# Designing a minibinder for a cellobiose-specific PTS IIA component

The target is the cellobiose-specific IIA component of a PTS system from Halanaerobiales.

Target sequence: MSSEEIIFTIITEAGNAKGIAFEALGLAREGKFEEAEAKLKECNQFFHKAHDIQTELITKEAQGEKTEVGILMVHAQDHLATATLTKDLVTEMIKMQKEIHDLRKAGDC

Starting binder sequence: SAAARALRAVLDPISPALVQNAVRGLRQLGFDEQAEELEREARELPPPEIMRRIFRLWRELADPRLAEAMFVSSPEDARILEALFERMLERLRQ

Predicted structure:
């Protein structure tokens, strides 16, 4: 794949993963935990597509192949990093939302 | 050509998701007619033409919320994606 195709794919797939992760959190805040979990699985699919491309680039460089890095490639990697963080945080936030939901049902605050 | 094969390899697997995202974003912001038209066109057009239509809708409607709604991206990232897409299309013509 060319640099342009790599950058395009990483930005789009990381963006999709982030957007779907926030949708999952929104569903969890509404108490729709089964739907939130299904959305989180969908998020992981988009995340893995972007992550696999990064892994291939890193592997090639470790084997001695040089990769040209422009500002747009750095920008694409920023998207993948923020998608990784978003996915991990939302996963934990959904667990916290489930606990909050269960505690509110069990008693008054 | 290799360029044509590479563009299809990028667009073919992501085009349904991009169309779905664009249609959902248009409906969320009240552009129901545009969403319906895009769904119809997506069944008939090849992926590069669908992508061109999506970017055109984004620019023509000029609603500042559309980049996030349609592309799950900032307006700046949507412009970057459009520029990259146009460069990839140029390679197909050569």

All structures and outcomes here are computed, so every effect on binding is a prediction that no experiment has tested.

## Where helices 1 and 5 meet the target

The first design carries M88A and ranks far lower than the starting binder, which remains the incumbent. The binder's Met88, on helix 5, lies against the target's Glu5 and Phe8, and with alanine there the complex cannot be modeled with confidence. Methionine is long, flexible and well suited to following the face of an aromatic ring. A methyl group probably leaves that surface uncovered.

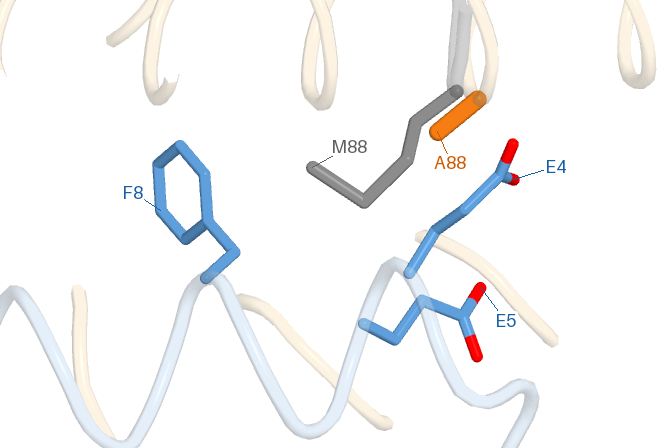
M88A near the target's Glu4, Glu5 and Phe8, with the old side chain in gray, the new one in orange and target residues in blue. Each close-up shows one of several predicted models, with close polar atoms joined by dashes; a bond that most other predictions lack is treated as absent in the text.

Combining I14H with D77N gives a design that ranks lower. In the incumbent, Ile14 on helix 1 rests on the target's Phe8 and Glu13, while Asp77 on helix 5 hydrogen-bonds to the target's His75 and His79. The variant has no reliable placement. Histidine makes a nonpolar contact more polar, and asparagine removes a charge that suits histidine partners, so either mutation could be responsible.

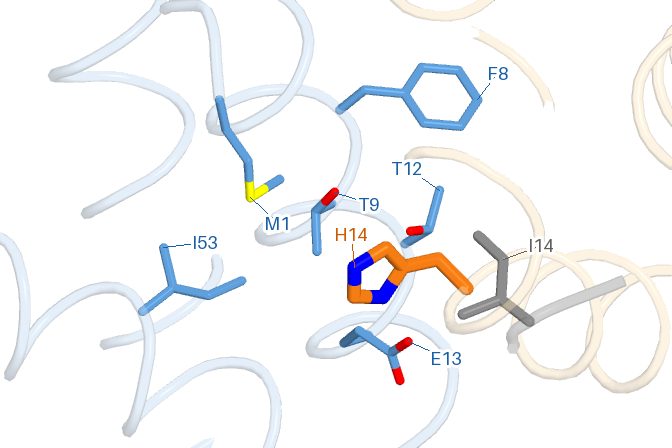
I14H, with target residues including Phe8, Thr9, Thr12 and Glu13.

With R87E, the design ranks lower. Arg87 on helix 5 lies along the target's Glu4 and forms a salt bridge with it, whereas the glutamate variant finds no dependable binding mode. The likely reason is that charge reversal replaces an attraction with a repulsion.

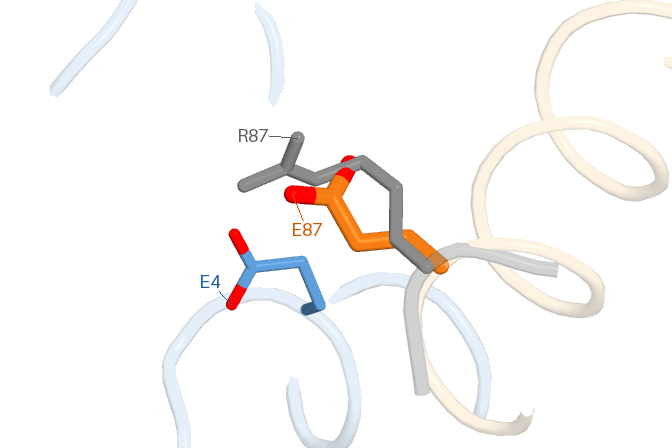
R87E beside the target's Glu4.

Next comes F85D, which ranks far lower. Phe85 on helix 5 only grazes the target's Phe8, yet the aspartate variant has no convincing docked structure. So faint a contact does little to explain the drop. The ring may support the binder's own fold, or a carboxylate may be unwelcome next to this nonpolar patch.

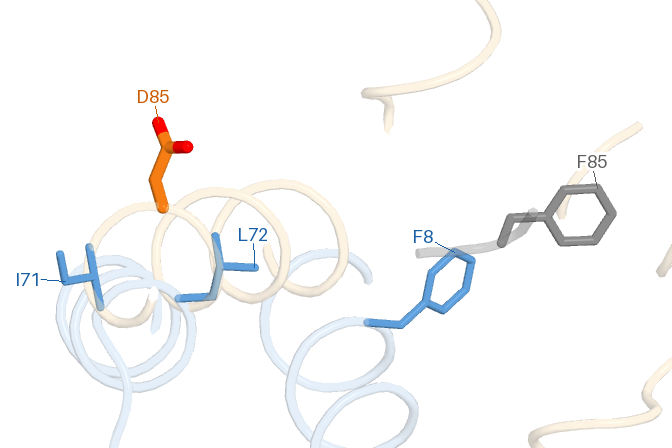
F85D, laid onto the earlier design's pose, near the target's Phe8, Ile71 and Leu72.

The R91F design ranks far lower than the incumbent. Arg91, toward the end of helix 5, hydrogen-bonds to the target's Ser2 and pairs with its Glu4. Phenylalanine offers neither a donor nor a charge, which plausibly explains why the predicted complex becomes uncertain.

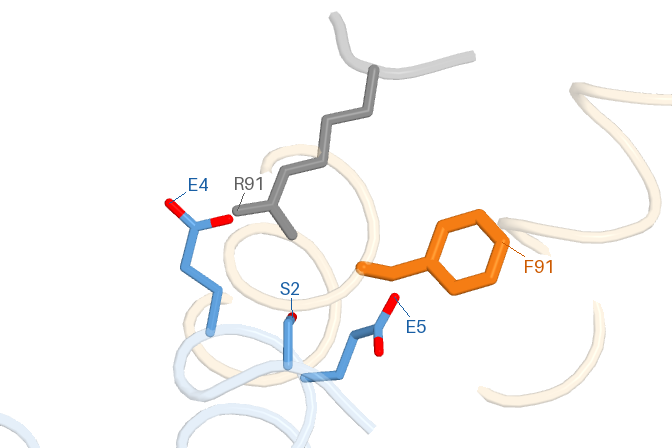
R91F, laid onto the earlier design's pose, near the target's Ser2, Glu4 and Glu5.

Together, F85I and R91M also rank far lower, again without a trustworthy model of the complex. Methionine keeps much of arginine's reach but cannot reproduce its polar bonds to the target's Ser2 and Glu4. This agrees with a need for charge at binder position 91, although the simultaneous loss of the Phe85 ring prevents a clean attribution.

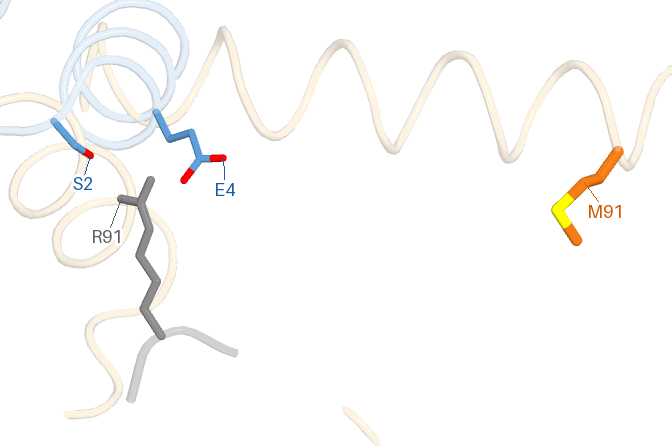
R91M, laid onto the earlier design's pose, beside the target's Ser2 and Glu4.

A design with I14S alone ranks lower. Where isoleucine covers the target's Phe8 and Glu13, serine supplies only a short polar side chain, and the binder's placement becomes unclear. Both replacements tried here are more polar than isoleucine, suggesting a preference for a hydrophobic residue.

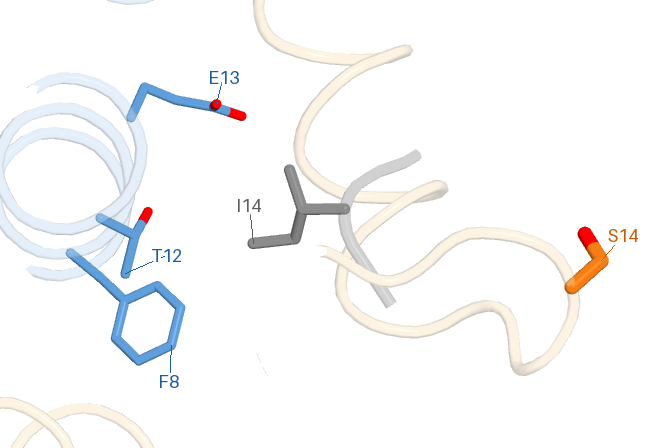
I14S, laid onto the earlier design's pose, near the target's Phe8, Thr12 and Glu13.

## The margins of the interface

The mutation L7I ranks higher, and this design becomes the incumbent. Leu7 on helix 1 just brushes the target's Glu5, and isoleucine makes no persistent target contact. The differences appear farther along the helix. The binder's Ala17 now meets the target's Thr12 and Glu13, and its Gln20 gains a hydrogen bond to the target's Asn16. Meanwhile, the binder's Asn21 loses its bond to that asparagine, and its Leu11 leaves the target's Phe8. Moving the side-chain branch closer to the backbone may reseat helix 1.

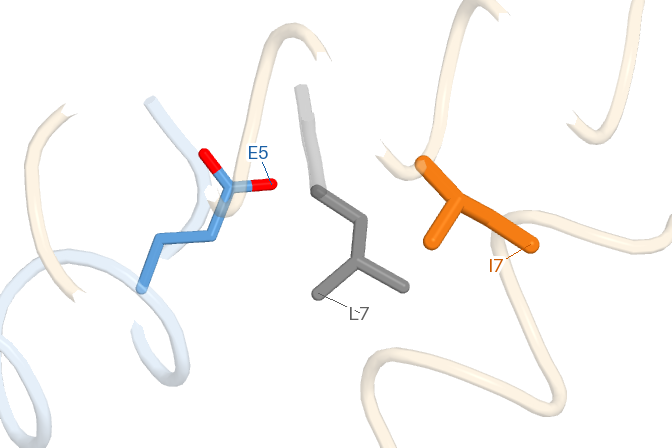
L7I near the target's Glu5.

Adding R93Q produces a design that ranks far higher and takes over as the incumbent, with L7I retained. Neither arginine nor glutamine at the tip of helix 5 keeps a contact with the target. Elsewhere, the binder's Phe71 settles on the target's Ile11 and Thr12, while packing is lost between binder Gln20 and target Asn16, and between binder Val72 and target Gly15. The contacts do not explain how so remote a mutation has such a large effect.

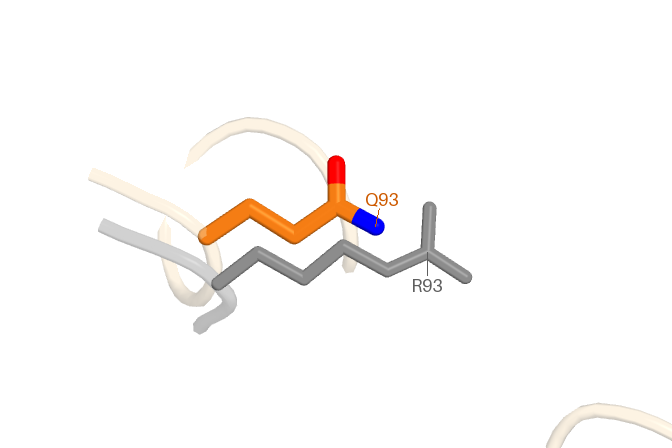
R93Q, with no target residue close enough to be drawn.

On this background, F71T ranks lower. Phe71 on helix 4 covers the target's Ile11 and Thr12, and its backbone hydrogen-bonds to the target's Lys18. Threonine touches the target's Gly15 instead. A salt bridge appears between binder Arg24 and target Glu23, but it apparently does not make up for exchanging a broad ring for a small polar group.

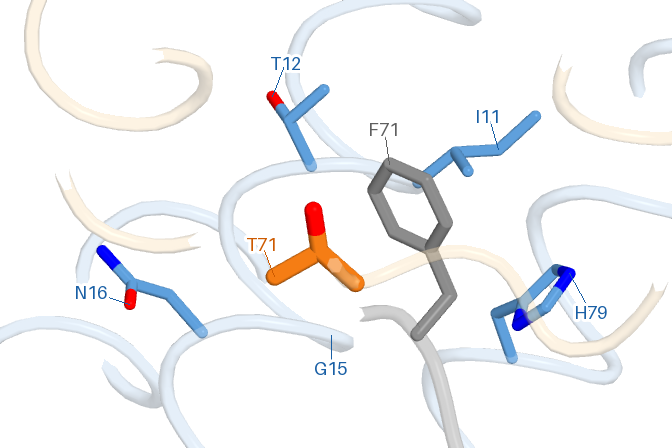
F71T among the target's Ile11, Thr12, Gly15, Asn16 and His79.

## The helical faces and the loops

The pair Q20S and M88L ranks far lower. On helix 1, serine preserves Gln20's hydrogen bond to the target's Asn16 but no longer reaches its Phe46. On helix 5, leucine still touches the target's Glu5 and Phe8 but gives up the contact that Met88 now makes with Glu4. The binder's Phe55 and Phe71 also lose their packing on the target, while its Val72 and Asp77 gain some. Both new side chains are shorter, so lost reach is a reasonable explanation, though neither mutation can be blamed alone.

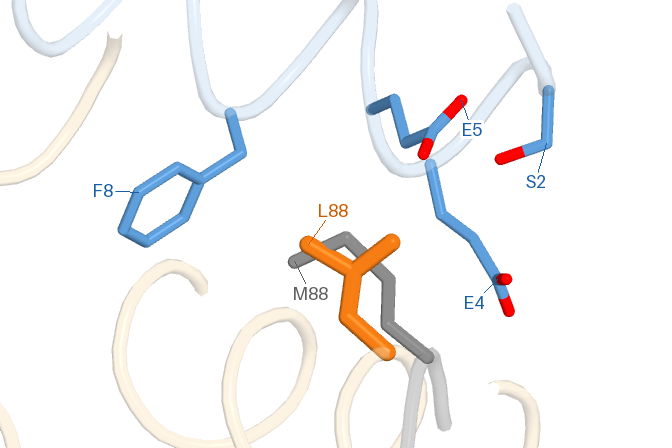
M88L near the target's Ser2, Glu4, Glu5 and Phe8.

Introducing L84R leaves the design ranking far lower. Leu84 on helix 5 fits against the target's Glu4, Ile7 and Phe8, and the arginine variant cannot be docked reliably. A nearby glutamate might seem to invite a positive charge, but the isoleucine and phenylalanine beside it probably make this a poor place to bury one.

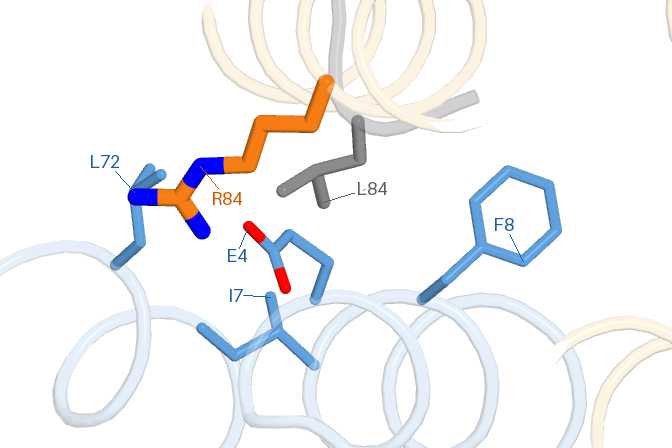
L84R, laid onto the earlier design's pose, among the target's Glu4, Ile7, Phe8 and Leu72.

With R24N in place, the design ranks far lower. Arg24 on helix 1 hydrogen-bonds to the target's Asn16 and extends over its Gly19 and Glu23. Asparagine holds none of these contacts, presumably because it is too short, and it has no charge to attract the glutamate. The binder's Gln20 also parts from the target's Phe46, and its Phe71 from the target's Ile11 and Thr12.

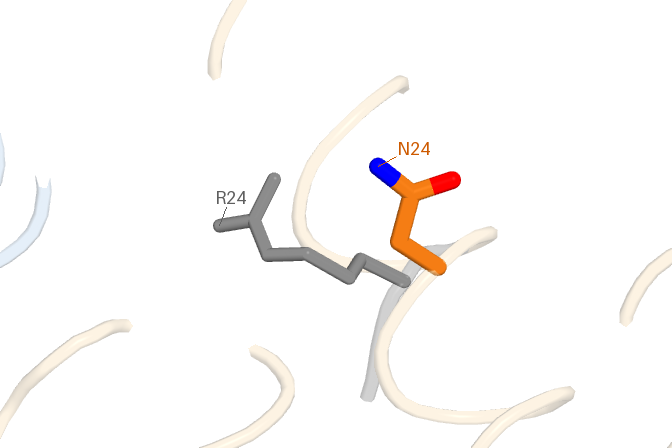
R24N, with the old binder laid onto the new pose and no target residue close enough to be drawn.

L84K, too, ranks far lower than the incumbent. Leucine's fit against the target's Glu4, Ile7 and Phe8 gives way to an uncertain complex. Lysine is slimmer than arginine but fares similarly, consistent with a site that favors a compact nonpolar side chain over a long charged one.

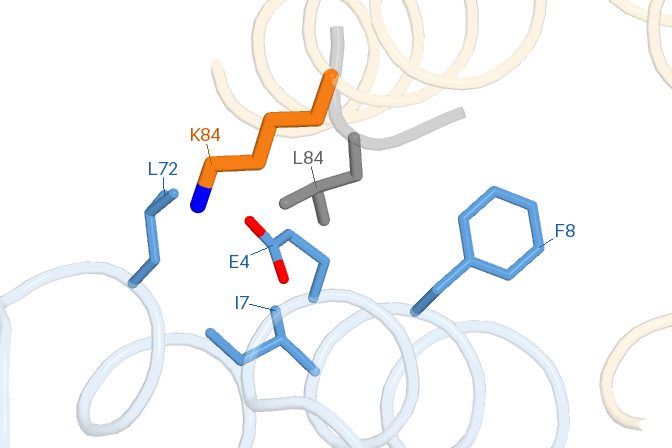
L84K, laid onto the earlier design's pose, among the target's Glu4, Ile7, Phe8 and Leu72.

The design carrying M88F ranks far lower. Methionine spans the target's Glu4, Glu5 and Phe8, while phenylalanine yields no credible arrangement of the two proteins. A rigid ring may be unable to follow the same surface. Since alanine also ranks far lower, this position seems to depend on both length and flexibility.

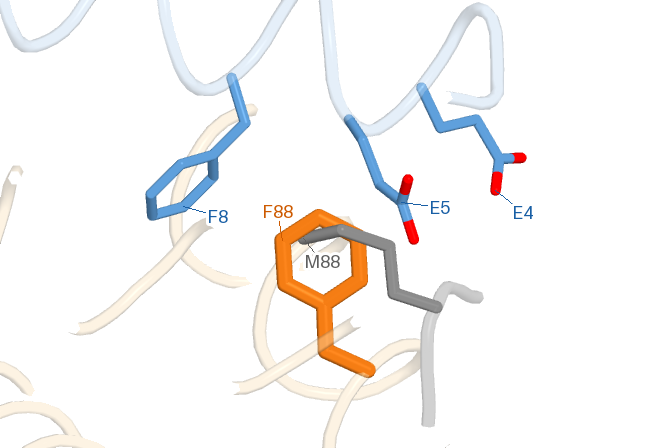
M88F near the target's Glu4, Glu5 and Phe8.

Two loop mutations, F31D and V72A, together rank far lower. Binder position 31 has no lasting target contact with either side chain. Val72 leans on the target's Lys18 and Phe22, whereas alanine only skims its Gly15, Lys18 and Gly19. Helix 1 gains contacts through Leu11 and Arg24 but loses others through Ala17, Gln20 and Asn21. The aspartate could disturb the binder's own packing, but its effect cannot be separated from that of the alanine.

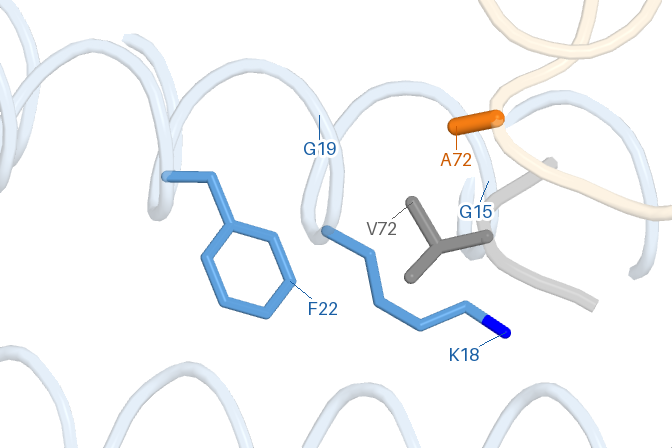
V72A near the target's Gly15, Lys18, Gly19 and Phe22.

Changing leucine to its isomer with L84I gives a design that ranks far lower. Isoleucine keeps the contacts with the target's Glu4 and Phe8 but misses Ile7. The binder's Phe71 comes off the target's Ile11 and Thr12, and its Ala17 shifts from the target's Thr12 to Asn16. New packing by binder Asp77 and Phe85 does not appear to compensate. Hydrophobicity alone thus seems insufficient at position 84, where the location of the branch probably matters too.

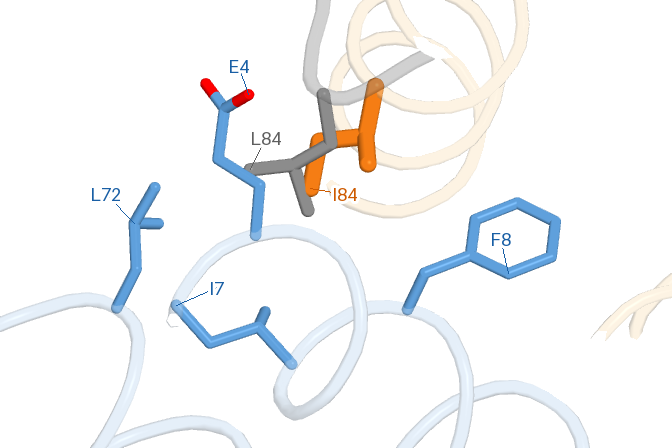
L84I among the target's Glu4, Ile7, Phe8 and Leu72.

The design with V72G and S73G ranks higher and becomes the incumbent. In the loop before helix 5, Val72's packing on the target's Lys18 and Phe22 gives way to glancing contacts with its Gly15, Lys18 and His79. Ser73 lightly touches the target's Lys18 and His79, and Gly73 stays near only the histidine. The binder's Phe71 leaves the target's Ile11 and Thr12, but on helix 1, Ala17 and Gln20 close onto the target's Asn16 and Arg24 forms a salt bridge with its Glu23.

Glycine permits backbone angles that other residues resist, so the loop may relax and let helix 1 sit better, although neither mutation is tested alone. This result also suggests that lost valine packing is not enough to explain the F31D and V72A design.

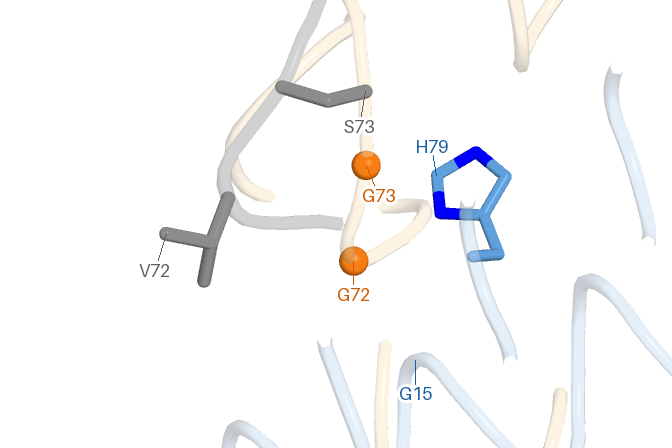
V72G and S73G near the target's Gly15 and His79, with the old binder laid onto the new pose.

## The whole interface

The best design overall carries L7I, V72G, S73G and R93Q. It ranks far higher than the starting binder, and its interface is predicted with confidence.

Final binder sequence: SAAARAIRAVLDPISPALVQNAVRGLRQLGFDEQAEELEREARELPPPEIMRRIFRLWRELADPRLAEAMFGGSPEDARILEALFERMLERLQQ

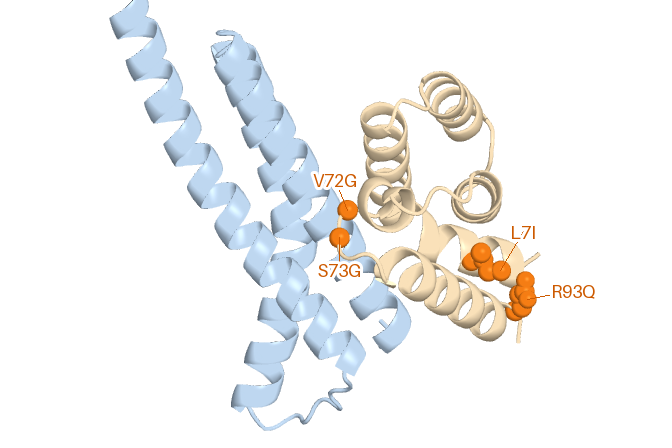
The final complex, with the target in pale blue, the binder in pale orange and the side chains that differ from the start as orange spheres.

The predictions favor a closely fitted nonpolar surface around the target's Phe8, supplied by the binder's Ile14, Leu18, Met51, Phe55, Leu81, Leu84 and Met88. Position 84 prefers leucine, which also reaches the target's Ile7, position 88 prefers long, flexible methionine, and position 14 prefers a hydrophobic side chain.

Around that patch, the models favor long, positively charged residues facing the target's glutamates: Arg87 and Arg91 at Glu4, and Arg24 at Glu23. The binder's Gln20 and Asn21 hydrogen-bond to the target's Asn16, and its Asp77 to the target's His75 and His79, though none of these three is changed in isolation. Phenylalanine is favored over threonine at binder position 71, even though its packing on the target is absent from the final model.

The predictions argue against placing a charge at binder positions 84 or 85, reshaping Leu84 or Met88, and replacing the interface arginines with neutral or acidic residues. They favor keeping those side chains and adjusting the margins, with isoleucine at 7, glutamine at 93 and a pair of glycines in the loop at 72 and 73.